Client: The target is deoxyribonuclease TATDN1: MNIASKLIRMKLIDIGANLTDPVFRGIYRGKQKHCDDFEDVLHRGFNVGIEKLIVTGGSLTESMKSIEVCADNPKLFCTVGCHPTRCDEFKADPEYFSKLKSLLTCDKVVAIGECGLDYDRLNFCAKDVQLEYFDRQFELAKQTKLPMFLHCRNSHSDFVNIMKRHRGDIVGGVVHSFTGTA

The starting nanobody, numbered sequentially along its chain, is: QVQLVESGGGLAKPGGSLRLSCVATGTTVRRALAGWYRQAPGKDRELVAEIDKHGRTDYADSVKGRFTISRDDAKNAVYLQMSDLKSEDTAVYYCNIIIISRRGGTLSIYSYWGQGTRVTVSS

A model of the two together, with the target as the first chain:
Amino acid sequence: MNIASKLIRMKLIDIGANLTDPVFRGIYRGKQKHCDDFEDVLHRGFNVGIEKLIVTGGSLTESMKSIEVCADNPKLFCTVGCHPTRCDEFKADPEYFSKLKSLLTCDKVVAIGECGLDYDRLNFCAKDVQLEYFDRQFELAKQTKLPMFLHCRNSHSDFVNIMKRHRGDIVGGVVHSFTGTA
Amino acid sequence: QVQLVESGGGLAKPGGSLRLSCVATGTTVRRALAGWYRQAPGKDRELVAEIDKHGRTDYADSVKGRFTISRDDAKNAVYLQMSDLKSEDTAVYYCNIIIISRRGGTLSIYSYWGQGTRVTVSS
Repeated sequence: MNIASKLIRMKLIDIGANLTDPVFRGIYRGKQKHCDDFEDVLHRGFNVGIEKLIVTGGSLTESMKSIEVCADNPKLFCTVGCHPTRCDEFKADPEYFSKLKSLLTCDKVVAIGECGLDYDRLNFCAKDVQLEYFDRQFELAKQTKLPMFLHCRNSHSDFVNIMKRHRGDIVGGVVHSFTGTA
Repeated sequence: QVQLVESGGGLAKPGGSLRLSCVATGTTVRRALAGWYRQAPGKDRELVAEIDKHGRTDYADSVKGRFTISRDDAKNAVYLQMSDLKSEDTAVYYCNIIIISRRGGTLSIYSYWGQGTRVTVSS
């Protein structure tokens, strides 16, 4: 498992009615890019230092491994979710969604994700499958009140539509942005 | 050996009520994600309701406001109170629990199912 290569910064999106464009910028609105924004997001974790690392889970198996790695490390936390390129796994295991839900009871899980849409990778998972299971993963965020770690590549229109559909059900999220390489 | 034993199914009239019970042995429901699923003839098994170890619940849209899931950790049991029953609620109802175990740094997920209890809603 390549834990050290999975460092992720998380930023909170304002949960109010305004979800326009935060998903495309991954920036907390109304705040300059100072440690204060990061400090507010990580308020409860500040006592362990600002060097917190989040290990991303991109499937059921990766989510389980991420939890295992984080269990005994006070500076490590993880996500639980299914990446758009892995969403065929939902169809292969009728209990996949419930198994993901069960992992959300683990204290080290701080976000739902990585999940979203990747239309550059339709050869790995068809568009309709990505859409269905991105939409379904919002149920995980609604149940736990955890923020989301989101993936959006070449899929902005559908991504924004799904985000708007669920804006009342989520507390926040961070979009992994690719400037210049998207 | 883990066993889940469902009871409380049977025949009901439309508008009636039933209470399903699921008693676990060989494990505890205290730390489990517990749920009720149903399968009508010729259809896929679908989630009806579930409850996590923190008491948070989730329901299928078709049963919201009519069914209530609960658990009793002291009796090691999970319940489904069904009210305002409709003919489309006719199915075999299955209890499911999902337990996470960590041993020697390895995480395992165990999923257990009961044998099912039939609910028939007809006039």

Consultant: All structures here, and all verdicts on binding, are computed rather than measured.

Client: The first trial is Leu107Arg, in the binder's CDR3. What does the leucine touch?

Consultant: It rests against the target's Met64, Ile67 and Glu68, and its backbone hydrogen-bonds to Glu68. With arginine, predicted binding is far weaker, and no reliable pose emerges. A charged group probably suits this largely greasy helical patch poorly, despite the nearby glutamate.

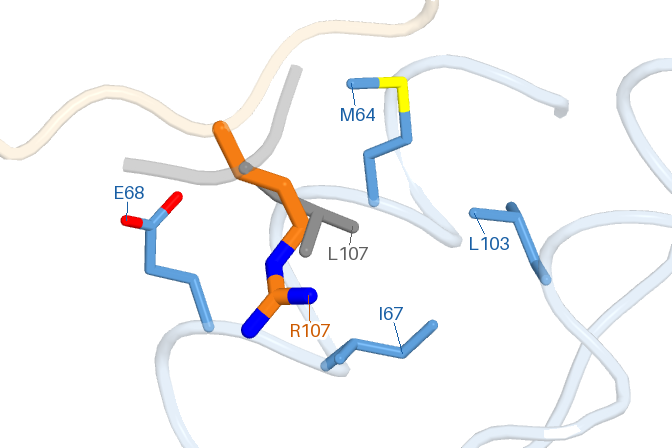
Leu107Arg beside target Met64, Ile67 and Glu68, with the old side chain gray, the new one orange and target residues blue. Dashes in these pictures mark polar contacts in a single prediction; only those that persist from model to model count as bonds in the text.

Client: What about Arg56Gly/Gly105Arg/Leu107Phe?

Consultant: Besides replacing that leucine, this changes CDR2's Arg56, which grazes target Gln143 and Thr144, and CDR3's Gly105, which grazes target Glu68. The calculation strongly disfavors it and cannot place the binder with confidence. Phenylalanine may fit the leucine's site badly, but the three effects cannot be separated.

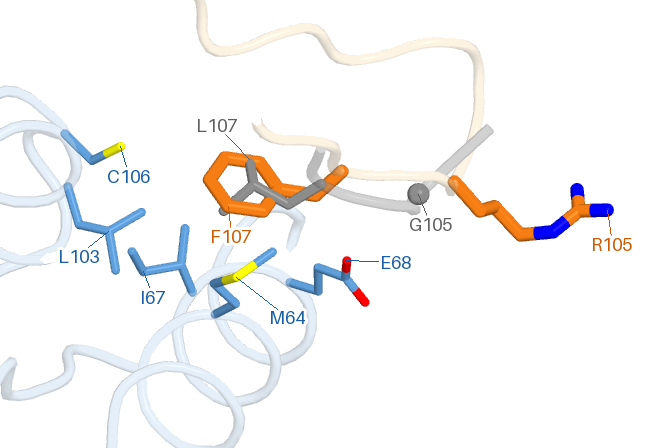
Leu107Phe and Gly105Arg near target Met64, Ile67 and Glu68.

Client: And Ile100Val, in CDR3?

Consultant: The isoleucine lies against target Ser102 and Leu103. This variant is predicted to bind more tightly and becomes the current lead. Valine keeps both contacts, while the binder's His54 now reaches target Thr105. Perhaps the smaller side chain lets the binder settle closer.

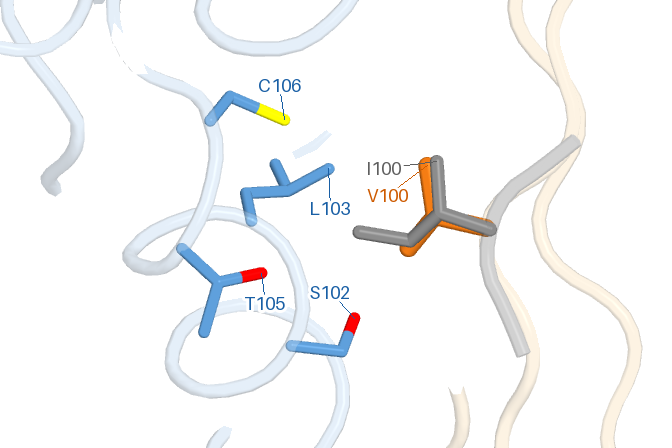
Ile100Val with target Ser102, Leu103 and Thr105.

Client: How does Asp58Thr fare in CDR2?

Consultant: The aspartate forms a salt bridge with target Lys101, but sits near the similarly charged target Glu139. Predicted binding is about the same, so the current lead stands. Threonine touches and hydrogen-bonds to target Gln143. That bond and the relief from repulsion plausibly offset the lost bridge.

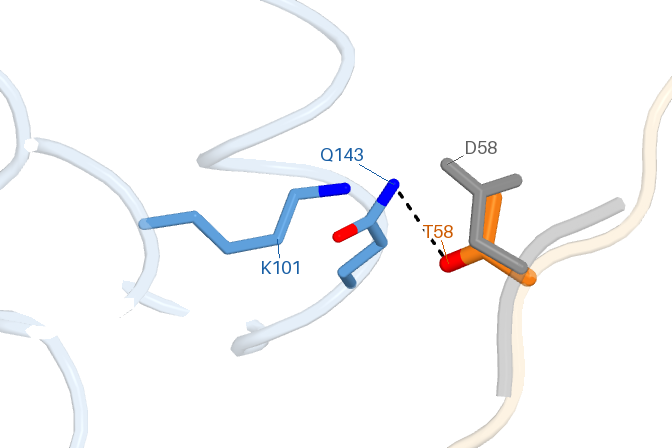
Asp58Thr with target Lys101 and Gln143.

Client: What happens with Thr106Ile?

Consultant: This CDR3 threonine only brushes target Glu68. The calculation has no real preference, and the substitution is not kept. Isoleucine is equally peripheral, which may explain the indifference, although the binder's His54 loses its contact with target Thr105.

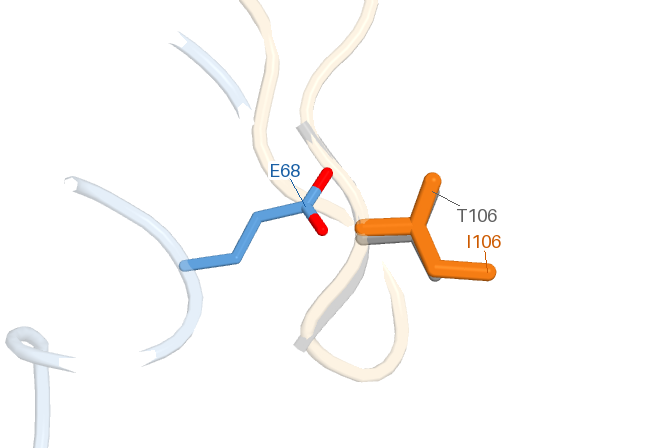
Thr106Ile near target Glu68.

Client: And Ile109Gln, further along CDR3?

Consultant: The isoleucine nestles among target Met64, Lys99 and Leu103. Predicted binding holds roughly steady, leaving the current lead in place. Glutamine still lies against Lys99 and hydrogen-bonds to its backbone and to target Ser102. Elsewhere, binder Asn96 gains a hydrogen bond to target Glu95, and binder Ile98 meets Lys99. These gains seem to compensate for the lost hydrophobic packing.

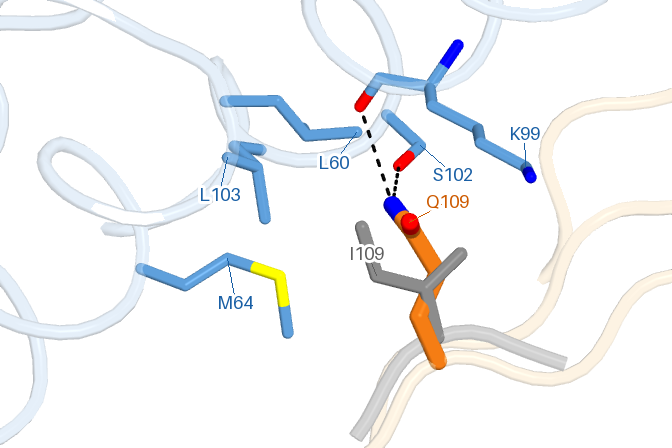
Ile109Gln among target Met64, Lys99, Ser102 and Leu103.

Client: What does Ser108Gly do?

Consultant: This CDR3 serine makes only glancing contact with target Met64. The variant is expected to be a weaker binder and is dropped. Glycine grazes Met64 too, so contacts do not explain it. Extra flexibility between the binder's Leu107 and Ile109 might be the cost.

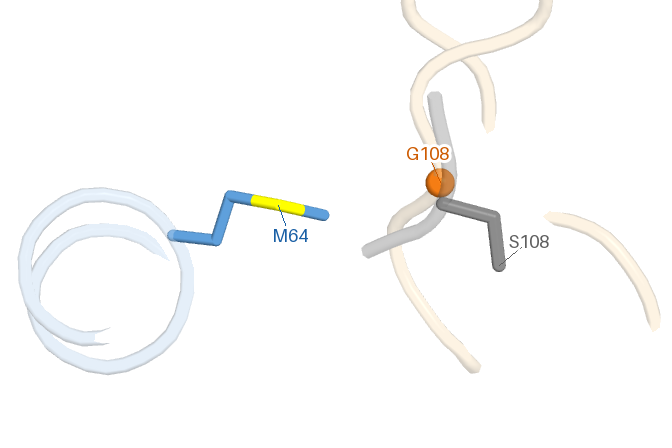
Ser108Gly near target Met64.

Client: How about Ile109Arg?

Consultant: Again the isoleucine starts against target Met64, Lys99 and Leu103. Predicted binding is much weaker, with no trustworthy pose. Since glutamine is tolerated, polarity alone is unlikely to be the problem. Arginine's length and its positive charge beside Lys99 are likelier causes.

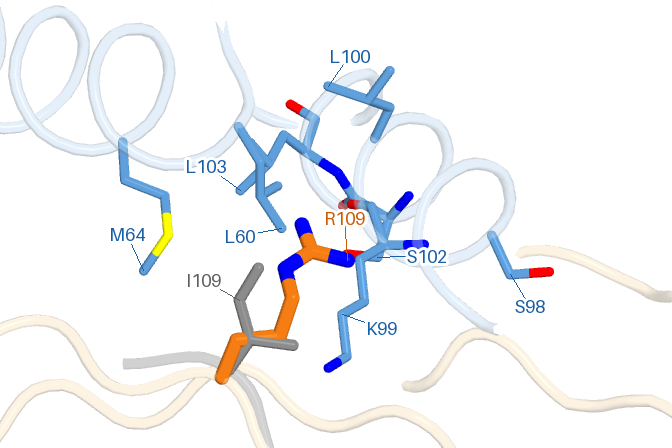
Ile109Arg laid onto the earlier design's pose, among target Met64, Lys99 and Leu103.

Client: What comes of Glu50Leu/Asp58Tyr/Ser111Asn?

Consultant: In CDR2, Glu50 and Asp58 both form salt bridges with target Lys101, and Glu50 also hydrogen-bonds to target Ser98. CDR3's Ser111 hydrogen-bonds to target Glu95. The combination is heavily disfavored by the calculation, and its pose is uncertain. Removing both of the lysine's acidic partners is a plausible cause, though no single substitution can be blamed.

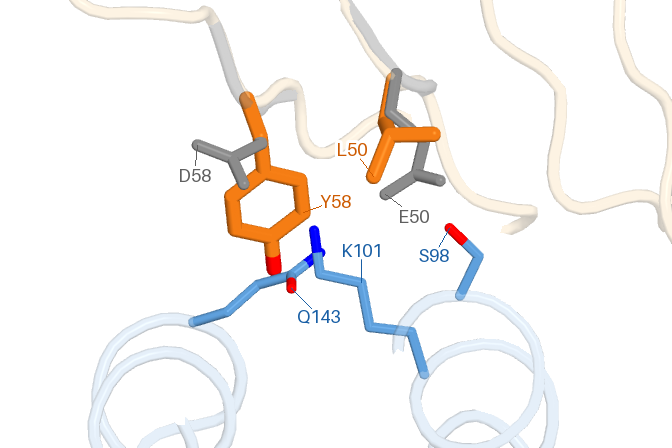
Asp58Tyr and Glu50Leu laid onto the earlier design's pose, near target Ser98, Lys101 and Gln143.

Client: And Lys53Ser, in CDR2?

Consultant: The lysine leans on Thr105, in a target loop. Predicted binding is stronger with serine, and this becomes the current lead. Serine hardly reaches Thr105, so no new contact accounts for the gain. A long, charged side chain may simply be awkward at this edge.

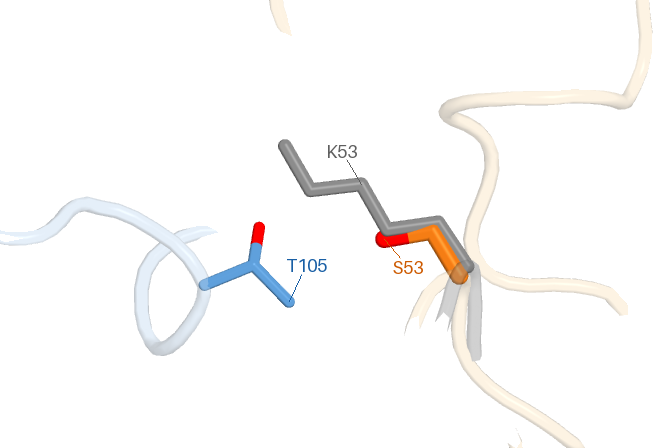
Lys53Ser beside target Thr105.

Client: Where does Arg56Trp/Thr106Tyr/Leu107Asn come out?

Consultant: Binder Arg56 now lies against target Gln143 and Thr144, Thr106 skims target Glu68, and Leu107 holds its patch of target Met64, Ile67 and Glu68. The variant is expected to be a far weaker binder, and no dependable pose is found. Polar asparagine may forfeit the leucine's packing, but either new aromatic could also interfere.

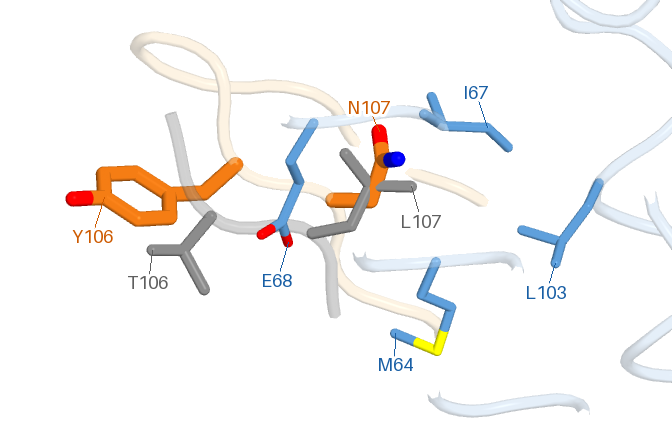
Leu107Asn and Thr106Tyr near target Met64, Ile67 and Glu68.

Client: What about Asn96Asp, at the base of CDR3?

Consultant: In the current lead, the asparagine just grazes target Glu95. Predicted binding becomes much weaker. Aspartate puts a negative charge beside that glutamate, and since the side chain's shape hardly changes, repulsion is the likely reason.

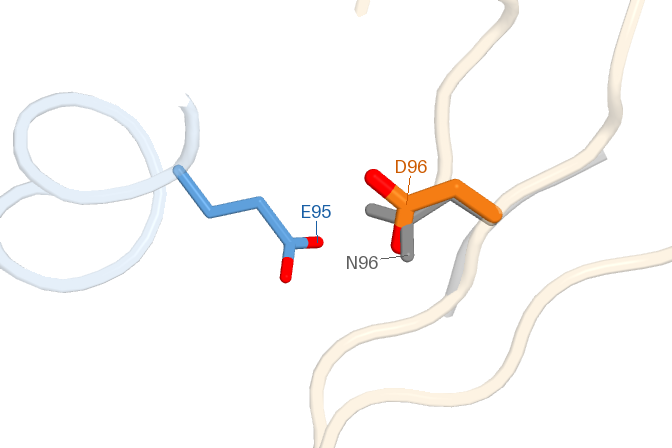
Asn96Asp beside target Glu95.

Client: And Thr57Ile/Asp58Thr/Gly104Arg?

Consultant: Neither CDR2's Thr57 nor CDR3's Gly104 touches the target consistently, while Asp58 pairs with target Lys101 near target Glu139. The calculation favors this set, so all three enter the current lead. Thr58 hydrogen-bonds to target Gln143, but Ile57 and Arg104 make no lasting contact. Asp58Thr alone made little difference earlier, so the source of the gain is unclear.

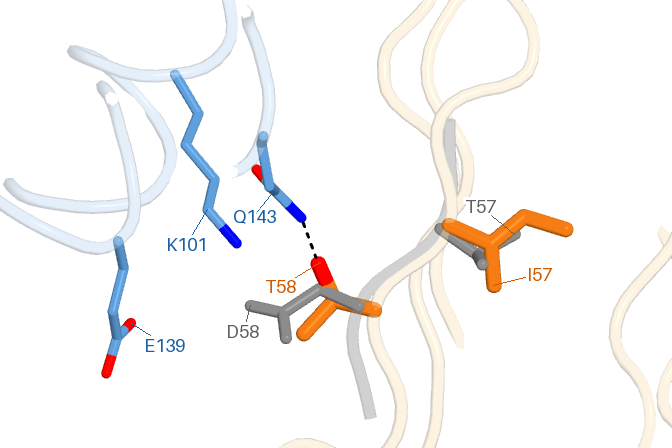
Asp58Thr and Thr57Ile near target Lys101, Glu139 and Gln143.

Client: How does Glu50Arg/Arg56Tyr/Leu107Ile do?

Consultant: Binder Glu50 pairs with target Lys101. Binder Arg56 now hydrogen-bonds to the backbone of target Leu104 and touches target Thr144, and Leu107 keeps its usual contacts. This variant is predicted to bind far more weakly, without a convincing pose. Reversing the charge facing Lys101 could well hurt, but the other substitutions also alter interface residues and may contribute.

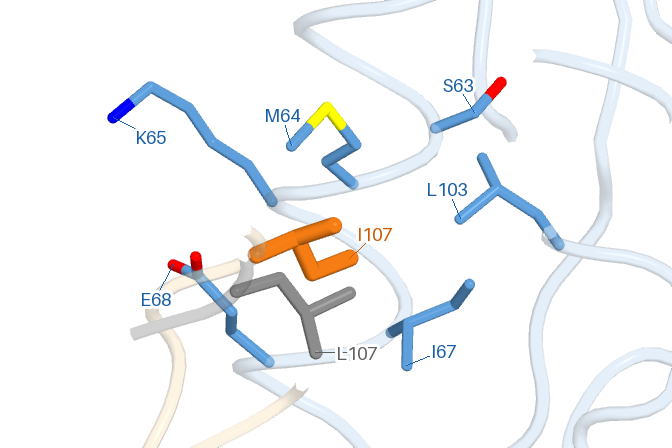
Leu107Ile laid onto the earlier design's pose, near target Met64, Ile67 and Glu68.

Client: What about Ile109Tyr?

Consultant: The isoleucine still sits among target Met64, Lys99 and Leu103. The calculation strongly disfavors tyrosine here, even though it keeps those contacts, reaches target Leu60 and hydrogen-bonds to the Lys99 backbone. The contacts alone do not explain this. Taken with the glutamine and arginine trials, it suggests a site with limited room.

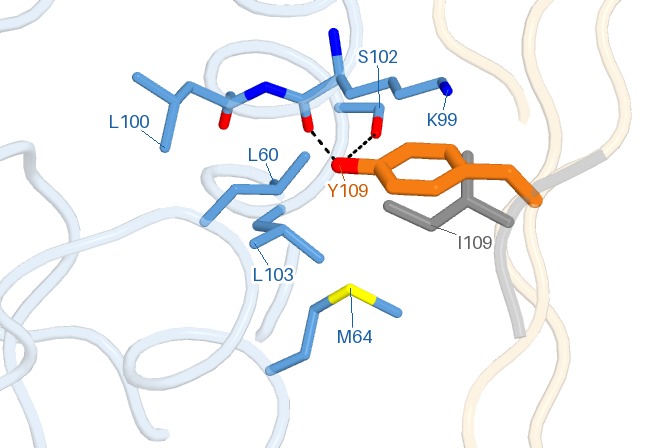
Ile109Tyr among target Leu60, Met64, Lys99 and Leu103.

Client: And Ile57Thr, restoring the original CDR2 residue?

Consultant: The isoleucine has no regular partner on the target. Predicted binding is essentially unchanged, and the current lead keeps Ile57. Threonine finds no partner either, though binder Arg56 loses its hydrogen bond to target Leu104. Ile57 therefore seems unnecessary for the earlier gain.

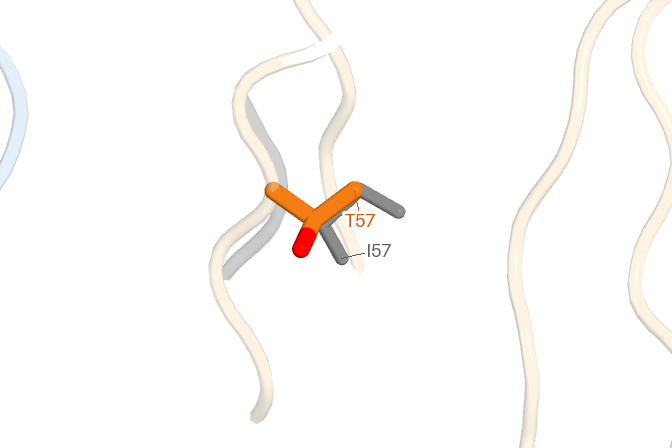
Ile57Thr, with no target residue close enough to be drawn.

Client: Which design comes out best overall?

Consultant: The one carrying Lys53Ser/Thr57Ile/Asp58Thr/Ile100Val/Gly104Arg. It is predicted to bind far more tightly than the starting nanobody, with a confidently modelled interface. Its sequence is: QVQLVESGGGLAKPGGSLRLSCVATGTTVRRALAGWYRQAPGKDRELVAEIDSHGRITYADSVKGRFTISRDDAKNAVYLQMSDLKSEDTAVYYCNIIIVSRRRGTLSIYSYWGQGTRVTVSS

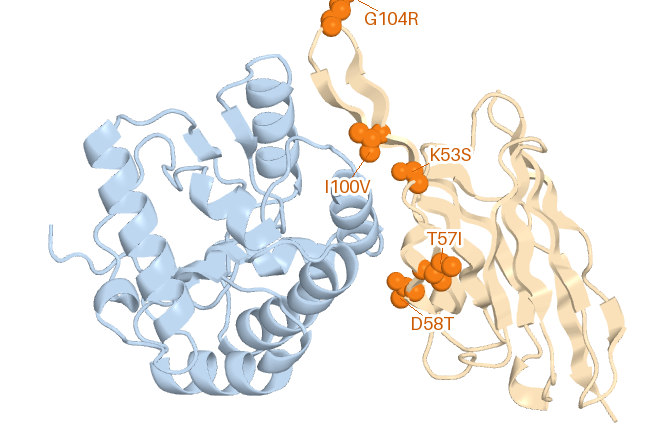
The whole final complex, with the target pale blue, the binder pale orange and the side chains that differ from the start as orange spheres.

Client: So what does this target want from a binder?

Consultant: The predictions favor modestly sized hydrophobic side chains against its helices: binder Leu107 on target Met64, Ile67 and Glu68, Ile109 on target Met64, Lys99 and Leu103, and Val100 on target Ser102 and Leu103. Binder Leu33 and Ile98 also pack around target Ser98 and Ser102, though neither is varied here.

Around that core, the favored design pairs binder Glu50 with target Lys101 and binder Arg102 with target Asp72. Hydrogen bonds link binder Tyr37, Arg56, Thr58 and Ser111 to target Ser98, Leu104, Gln143 and Glu95, respectively. Serine is preferred to lysine at binder position 53, while positions 57 and 106 tolerate either threonine or isoleucine.

The predictions argue against an acid at binder position 96, glycine at 108, and arginine or tyrosine at 109, where neutral glutamine is acceptable. They also favor keeping Glu50 and Leu107. Every variant replacing either is strongly disfavored, although only Leu107Arg tests such a change alone.